The target is an HI1506-related protein from Escherichia coli: MEKVIEITARREGFRRCGVAHSATTKGWPADAFTPEQLAVLKADPMLIMVERDKASGQNDAARGDELAAQLNAERQKDSELTAQLEEER

The starting design is an 89-residue minibinder: SKYIEEAASIFEAAANEVEKAPENASSEYLAGIIDEANTKAILVFIKAGGEEGARRLQYKFADIDYGGHVSKKEAIRILRKHMEIVESQ

Co-folded model of the target and the binder:
């Protein structure tokens, strides 16, 4: 139904898809980006993107736990990529 | 390969666009040209090689930090470095 896209950049002002993203999590309407733009944002290791239902944001404690878990998973994926890049060198 | 050449040409066209920009062009305007070129090239990789290849490319691009402040000369240098990165894929 209603979806919100939350984006947090690892560096303040990091630009992708026409936006200077913030190191502070910012919510966007689900239709703020085209499907192609979402694919770019989702693939970017400098951005942490979380899709969530708008209504579920009313449970802040559970939401906080979910966001923390997703951030940790992205950090682990990023560490794996860094190791792969080192091997290519 | 063909998609690598496509991505490299995106950065060359963007560098040419920067060269045509007025000398008083704002840092924001120049950063926008870089952002658009990055976004388009990343999408080319997503379509040809999938999200993992695009993520590797994005990681290498993120090592080039222009700090949100960019002159014409710096913008051209960044775009040509991105072109080199693409061509090394």

The site combines strand, loop and helix. Binder helix 2 lies against target Arg15, Arg16, Cys17 and Val40, while helix 3 meets target Asp44, Pro45, Met46 and Leu81, so nonpolar surface sits among charges of both signs. All structures and binding effects here are computed rather than measured.

The first round makes Q58A, which is expected to enhance affinity. Binder Gln58, on helix 3, hydrogen-bonds to target Asp44 and the Val40 backbone. Alanine gives up those bonds but still rests on Asp44, and its backbone bonds to target Arg16. A smaller side chain may let the helix seat better, and the swap is kept.

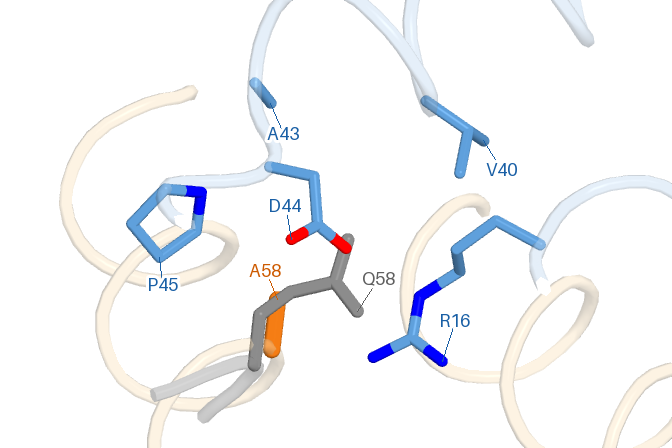
Q58A is shown near target Arg16, Val40 and Asp44, with the old side chain gray, the new one orange and target residues blue. These views use one predicted model apiece and draw its polar contacts as dashes; the description keeps to bonds found in a majority of the models.

L43I+A62V leaves predicted affinity about the same. Binder position 43 still touches target Glu36 and Val40. Position 62 stays on target Phe14 and Met46 but loses its backbone hydrogen bond to target Arg11. Preserved nonpolar contact may explain the tolerance, and neither swap is adopted.

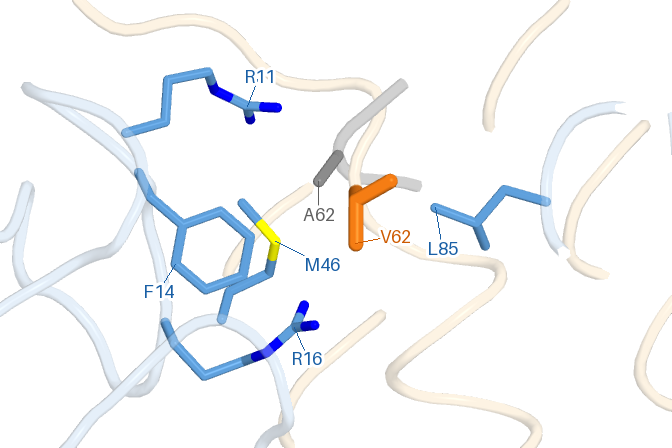
A62V appears beside target Arg11, Phe14 and Met46.

With E52K+Y66F, affinity is expected to fall sharply. In the running best, binder Glu52 has no steady target contact and Tyr66 only grazes target Arg15. The variant cannot be placed reliably on the target, so contacts offer no explanation, and the pair is dropped.

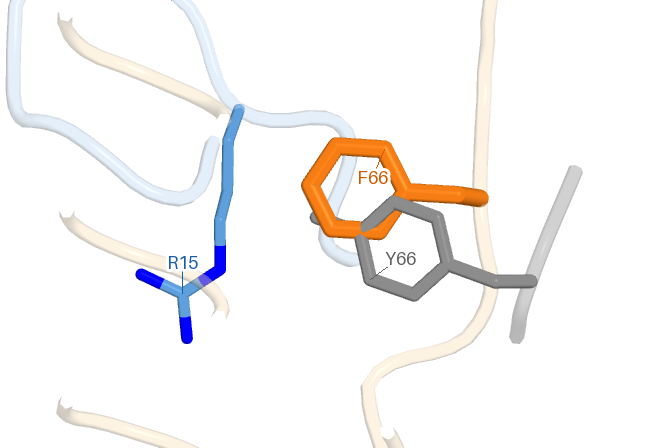
Y66F is drawn near target Arg15, with the variant laid onto the earlier design's pose.

Next comes S88N, with no appreciable change in expected affinity. Neither serine nor asparagine at this helix 4 position engages the target steadily, and the running best stands.

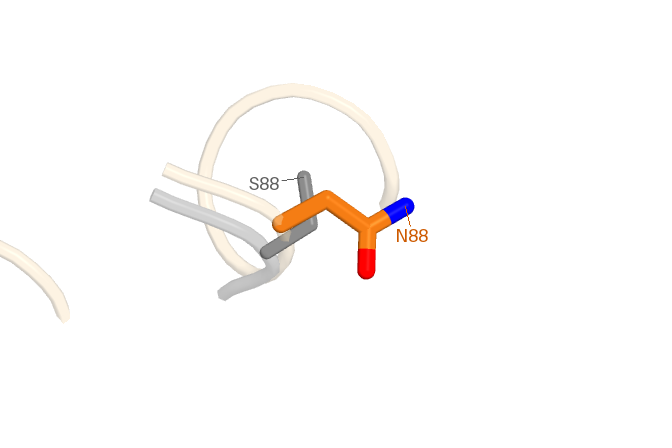
S88N is shown with no target residue close enough to draw.

I42T+R55A is expected to reduce affinity greatly. Binder Ile42 lies against target Arg16 and Val40, whereas threonine reaches only Val40. Binder Arg55 rests on target Ala43, which alanine merely brushes. Both swaps shorten a contacting side chain, so either could be responsible, and both are discarded.

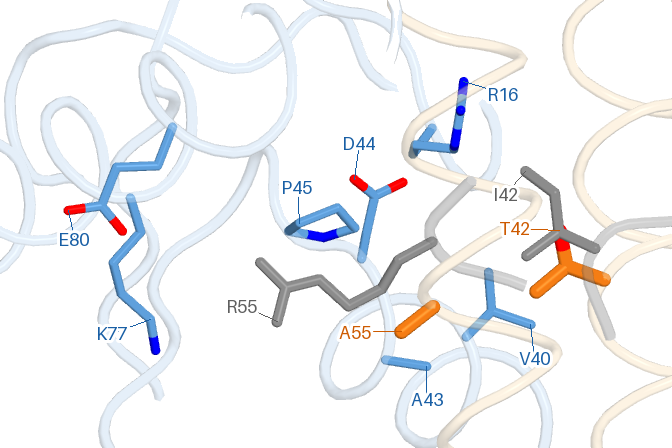
I42T+R55A is shown with target Arg16, Val40, Ala43 and Pro45.

On its own, Y66F has little effect on predicted affinity and is not kept. Either ring in this binder loop just skims target Arg15, so the hydroxyl seems dispensable. The third round's loss therefore appears to involve E52K, alone or in that pairing.

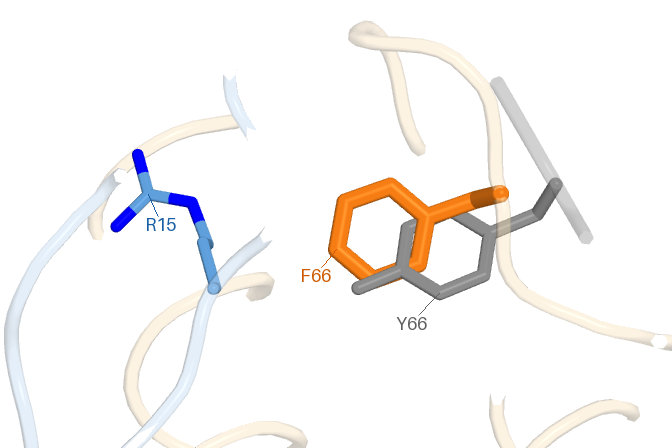
Y66F sits beside target Arg15.

The seventh round, F61L, is expected to enhance affinity and becomes the running best. Both side chains make only glancing contact with target Arg16, so the contacts do not explain the gain. Leucine might alter how binder helix 3 settles, but that is conjecture.

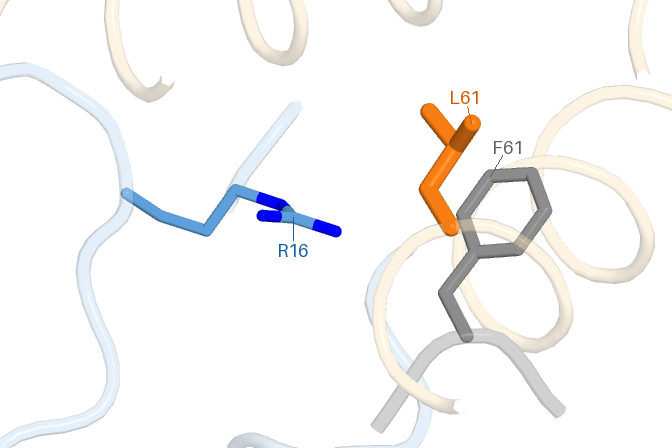
F61L is pictured with target Arg16.

Y66E leaves expected affinity essentially level. Glutamate could in principle pair with target Arg15, but it forms no steady contact, and even tyrosine's faint touch disappears. Binder Tyr66 stays.

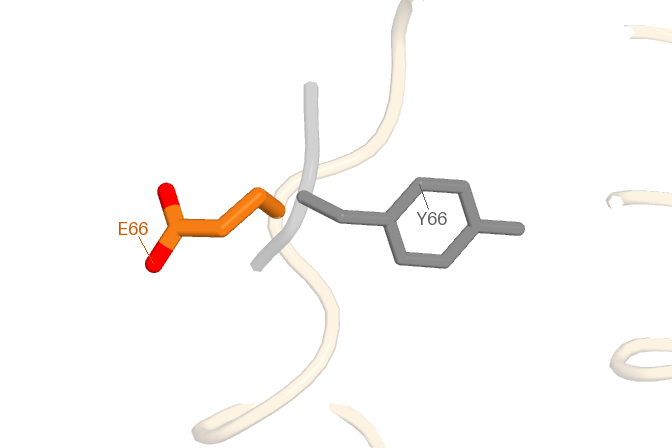
Y66E is shown with the old binder laid onto the new pose and no target residue near enough to draw.

A large reduction in affinity is predicted for I42M+K47R. Binder Met42 keeps isoleucine's partners and adds target Asp44, while Arg47 preserves the salt bridge to target Glu36. However, binder Ala58 and Ala62 lose their backbone hydrogen bonds, and Ala62 leaves target Phe14. Longer side chains on helix 2 may disturb helix 3, though neither swap is tested alone. The pair is set aside.

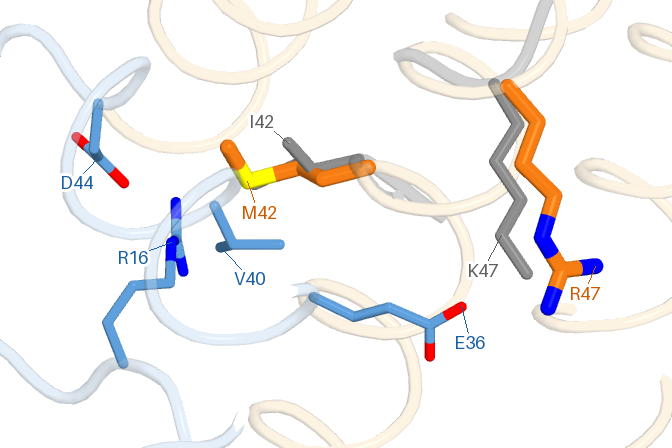
I42M+K47R appears with target Arg16, Glu36, Val40 and Asp44.

I42W is expected to reduce affinity severely, and no dependable bound arrangement emerges. The indole is probably too bulky for the space by target Arg16 and Val40, and binder Ile42 remains.

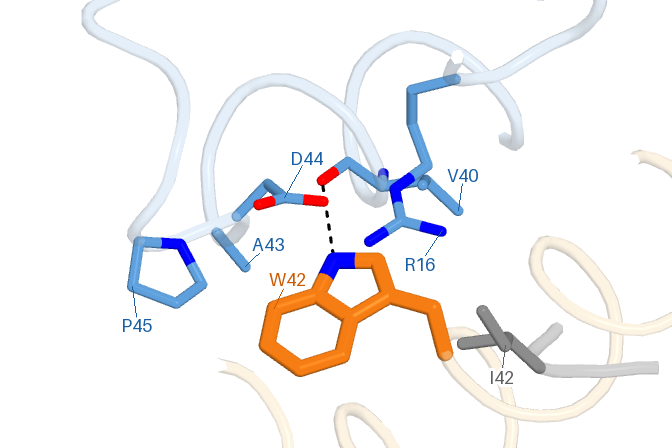
I42W is drawn among target Arg16, Val40 and Asp44.

The following round brings N38V+E52K, which is expected to enhance affinity. Binder Asn38 hardly reaches target Arg16, but valine sits against it, plausibly using the arginine's nonpolar stem. Binder Lys52 only grazes target Gln84. Elsewhere, binder Asp35 and Tyr66 gain contact with target Gly18 and Arg15 respectively, while binder Asp35 and Thr39 lose hydrogen bonds to the target Cys17 backbone. The credit cannot be divided, and both swaps carry forward.

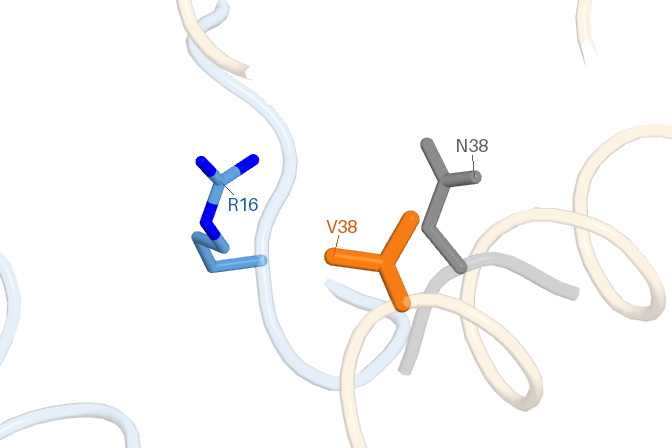
N38V is shown next to target Arg16.

For A31W+D35E, expected affinity drops steeply. Binder Ala31 touches target Arg15, yet the much larger tryptophan finds no steady partner. Binder Glu35 keeps the salt bridge to Arg15 but loses aspartate's contact with target Gly18. This part of the site may prefer short side chains, and neither swap survives.

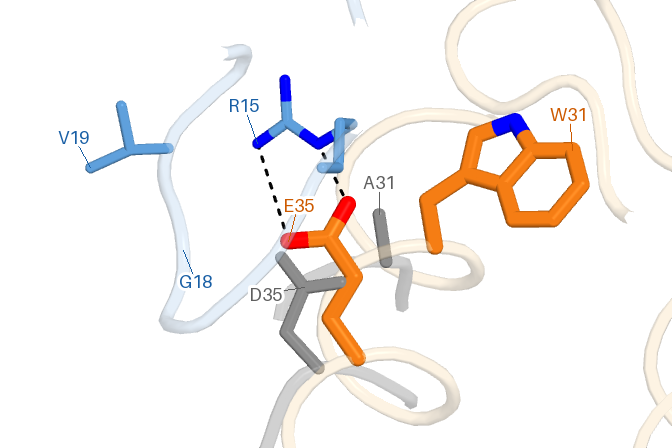
A31W+D35E is pictured with target Arg15, Gly18 and Val19.

A62V, now alone, is expected to reduce affinity markedly and is rejected. Valine again keeps target Phe14 and Met46 while losing the backbone bond to target Arg11. Binder Asp65 gains a salt bridge to Arg11, but binder Leu43 leaves target Val40. Since the second round tolerates valine alongside L43I, the cost of its extra bulk seems to depend on the surrounding sequence.

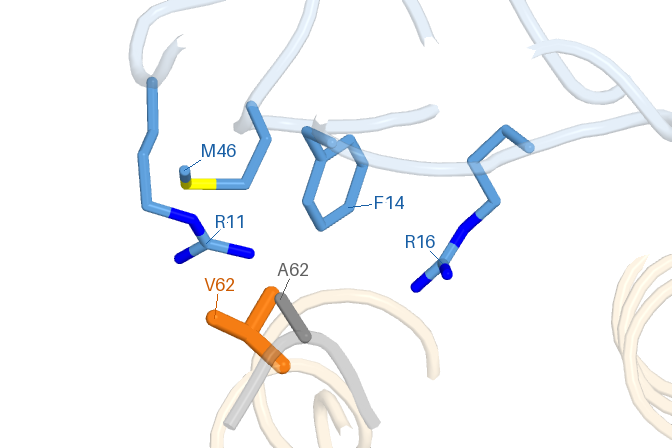
A62V is shown among target Arg11, Phe14, Arg16 and Met46.

R55M+A62E is predicted to lower affinity substantially. Binder Arg55 here forms salt bridges with target Glu74 and Asp78 and hydrogen-bonds to the Ala43 backbone, whereas methionine simply leans on Ala43. Binder Glu62 loses the bond to target Arg11 and only brushes Phe14 and Met46. Lost charge pairing and a carboxylate beside nonpolar residues are both plausible causes, and the running best is unchanged.

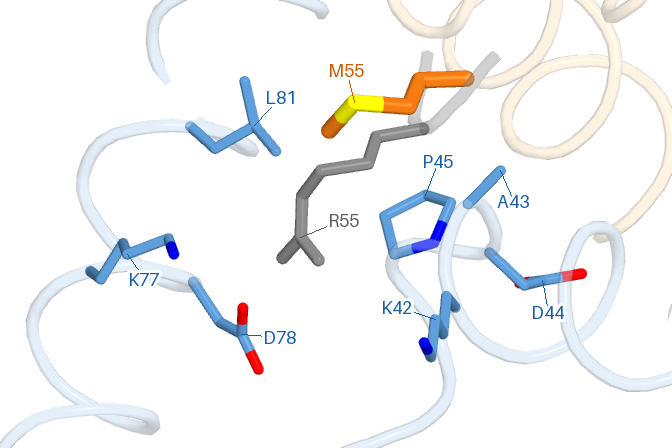
R55M appears with target Ala43, Pro45, Lys77 and Asp78.

Y59R+S88N is expected to enhance affinity, and both swaps are kept. Like tyrosine, binder Arg59 lies along target Pro45 and Leu81, but it trades contact with Leu85 for a salt bridge to Asp78. Binder Asn88 still has no steady partner. Because S88N alone is neutral in an earlier background, the arginine is the likelier contributor.

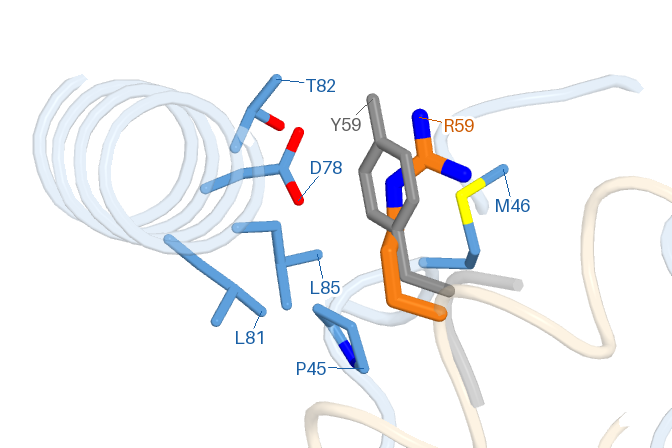
Y59R is drawn with target Pro45, Asp78, Leu81 and Leu85.

V38Y is expected to reduce affinity by a wide margin. Tyrosine adds hydrogen bonds to target Arg16 and Asp44 and reaches Val40, but binder Asp35, Ile42 and Ile46 lose contact with target Gly18, Arg16 and Val40 respectively. The ring apparently gains its contacts at its neighbors' expense, so binder Val38 stays.

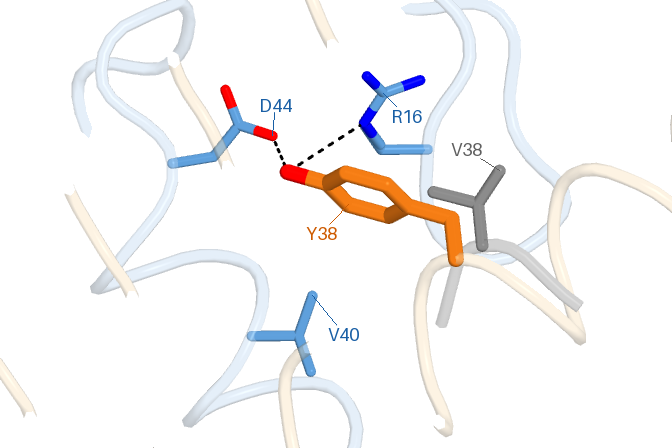
V38Y is shown with target Arg16, Val40 and Asp44.

The overall best carries N38V+E52K+Q58A+Y59R+F61L+S88N and is expected to have far higher affinity than the start: SKYIEEAASIFEAAANEVEKAPENASSEYLAGIIDEAVTKAILVFIKAGGEKGARRLARKLADIDYGGHVSKKEAIRILRKHMEIVENQ

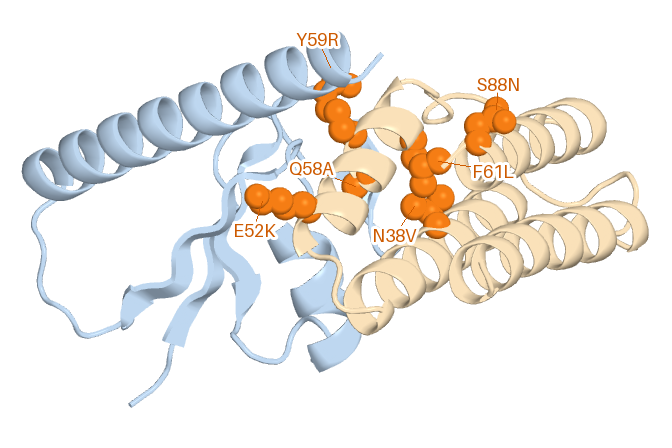
The final complex shows the target in pale blue and the binder in pale orange, with side chains that differ from the start as orange spheres.

The predictions favor a binder whose helix 2 offers medium-sized nonpolar side chains: Val38 and Ile42 against target Arg16, and Ile42, Leu43 and Ile46 around target Val40. On helix 3 they favor alanine at 58 and 62, where the backbone bonds to target Arg16 and Arg11, and leucine over phenylalanine at 61. Complementary charges surround this core. Binder Glu28 and Asp35 pair with target Arg15, and binder Lys47, Arg56 and Arg59 pair with target Glu36, Glu88 and Asp78 respectively, while binder Arg55 bonds to the target Ala43 backbone.

The predictions disfavor large aromatics at binder positions 38 and 42, and make enlarging Ala62 a risk. Replacing Arg55 or enlarging positions 31 and 35 also looks costly, though that evidence comes only from paired swaps. A close fit across both helices appears to matter more than extra hydrogen bonds from any one side chain.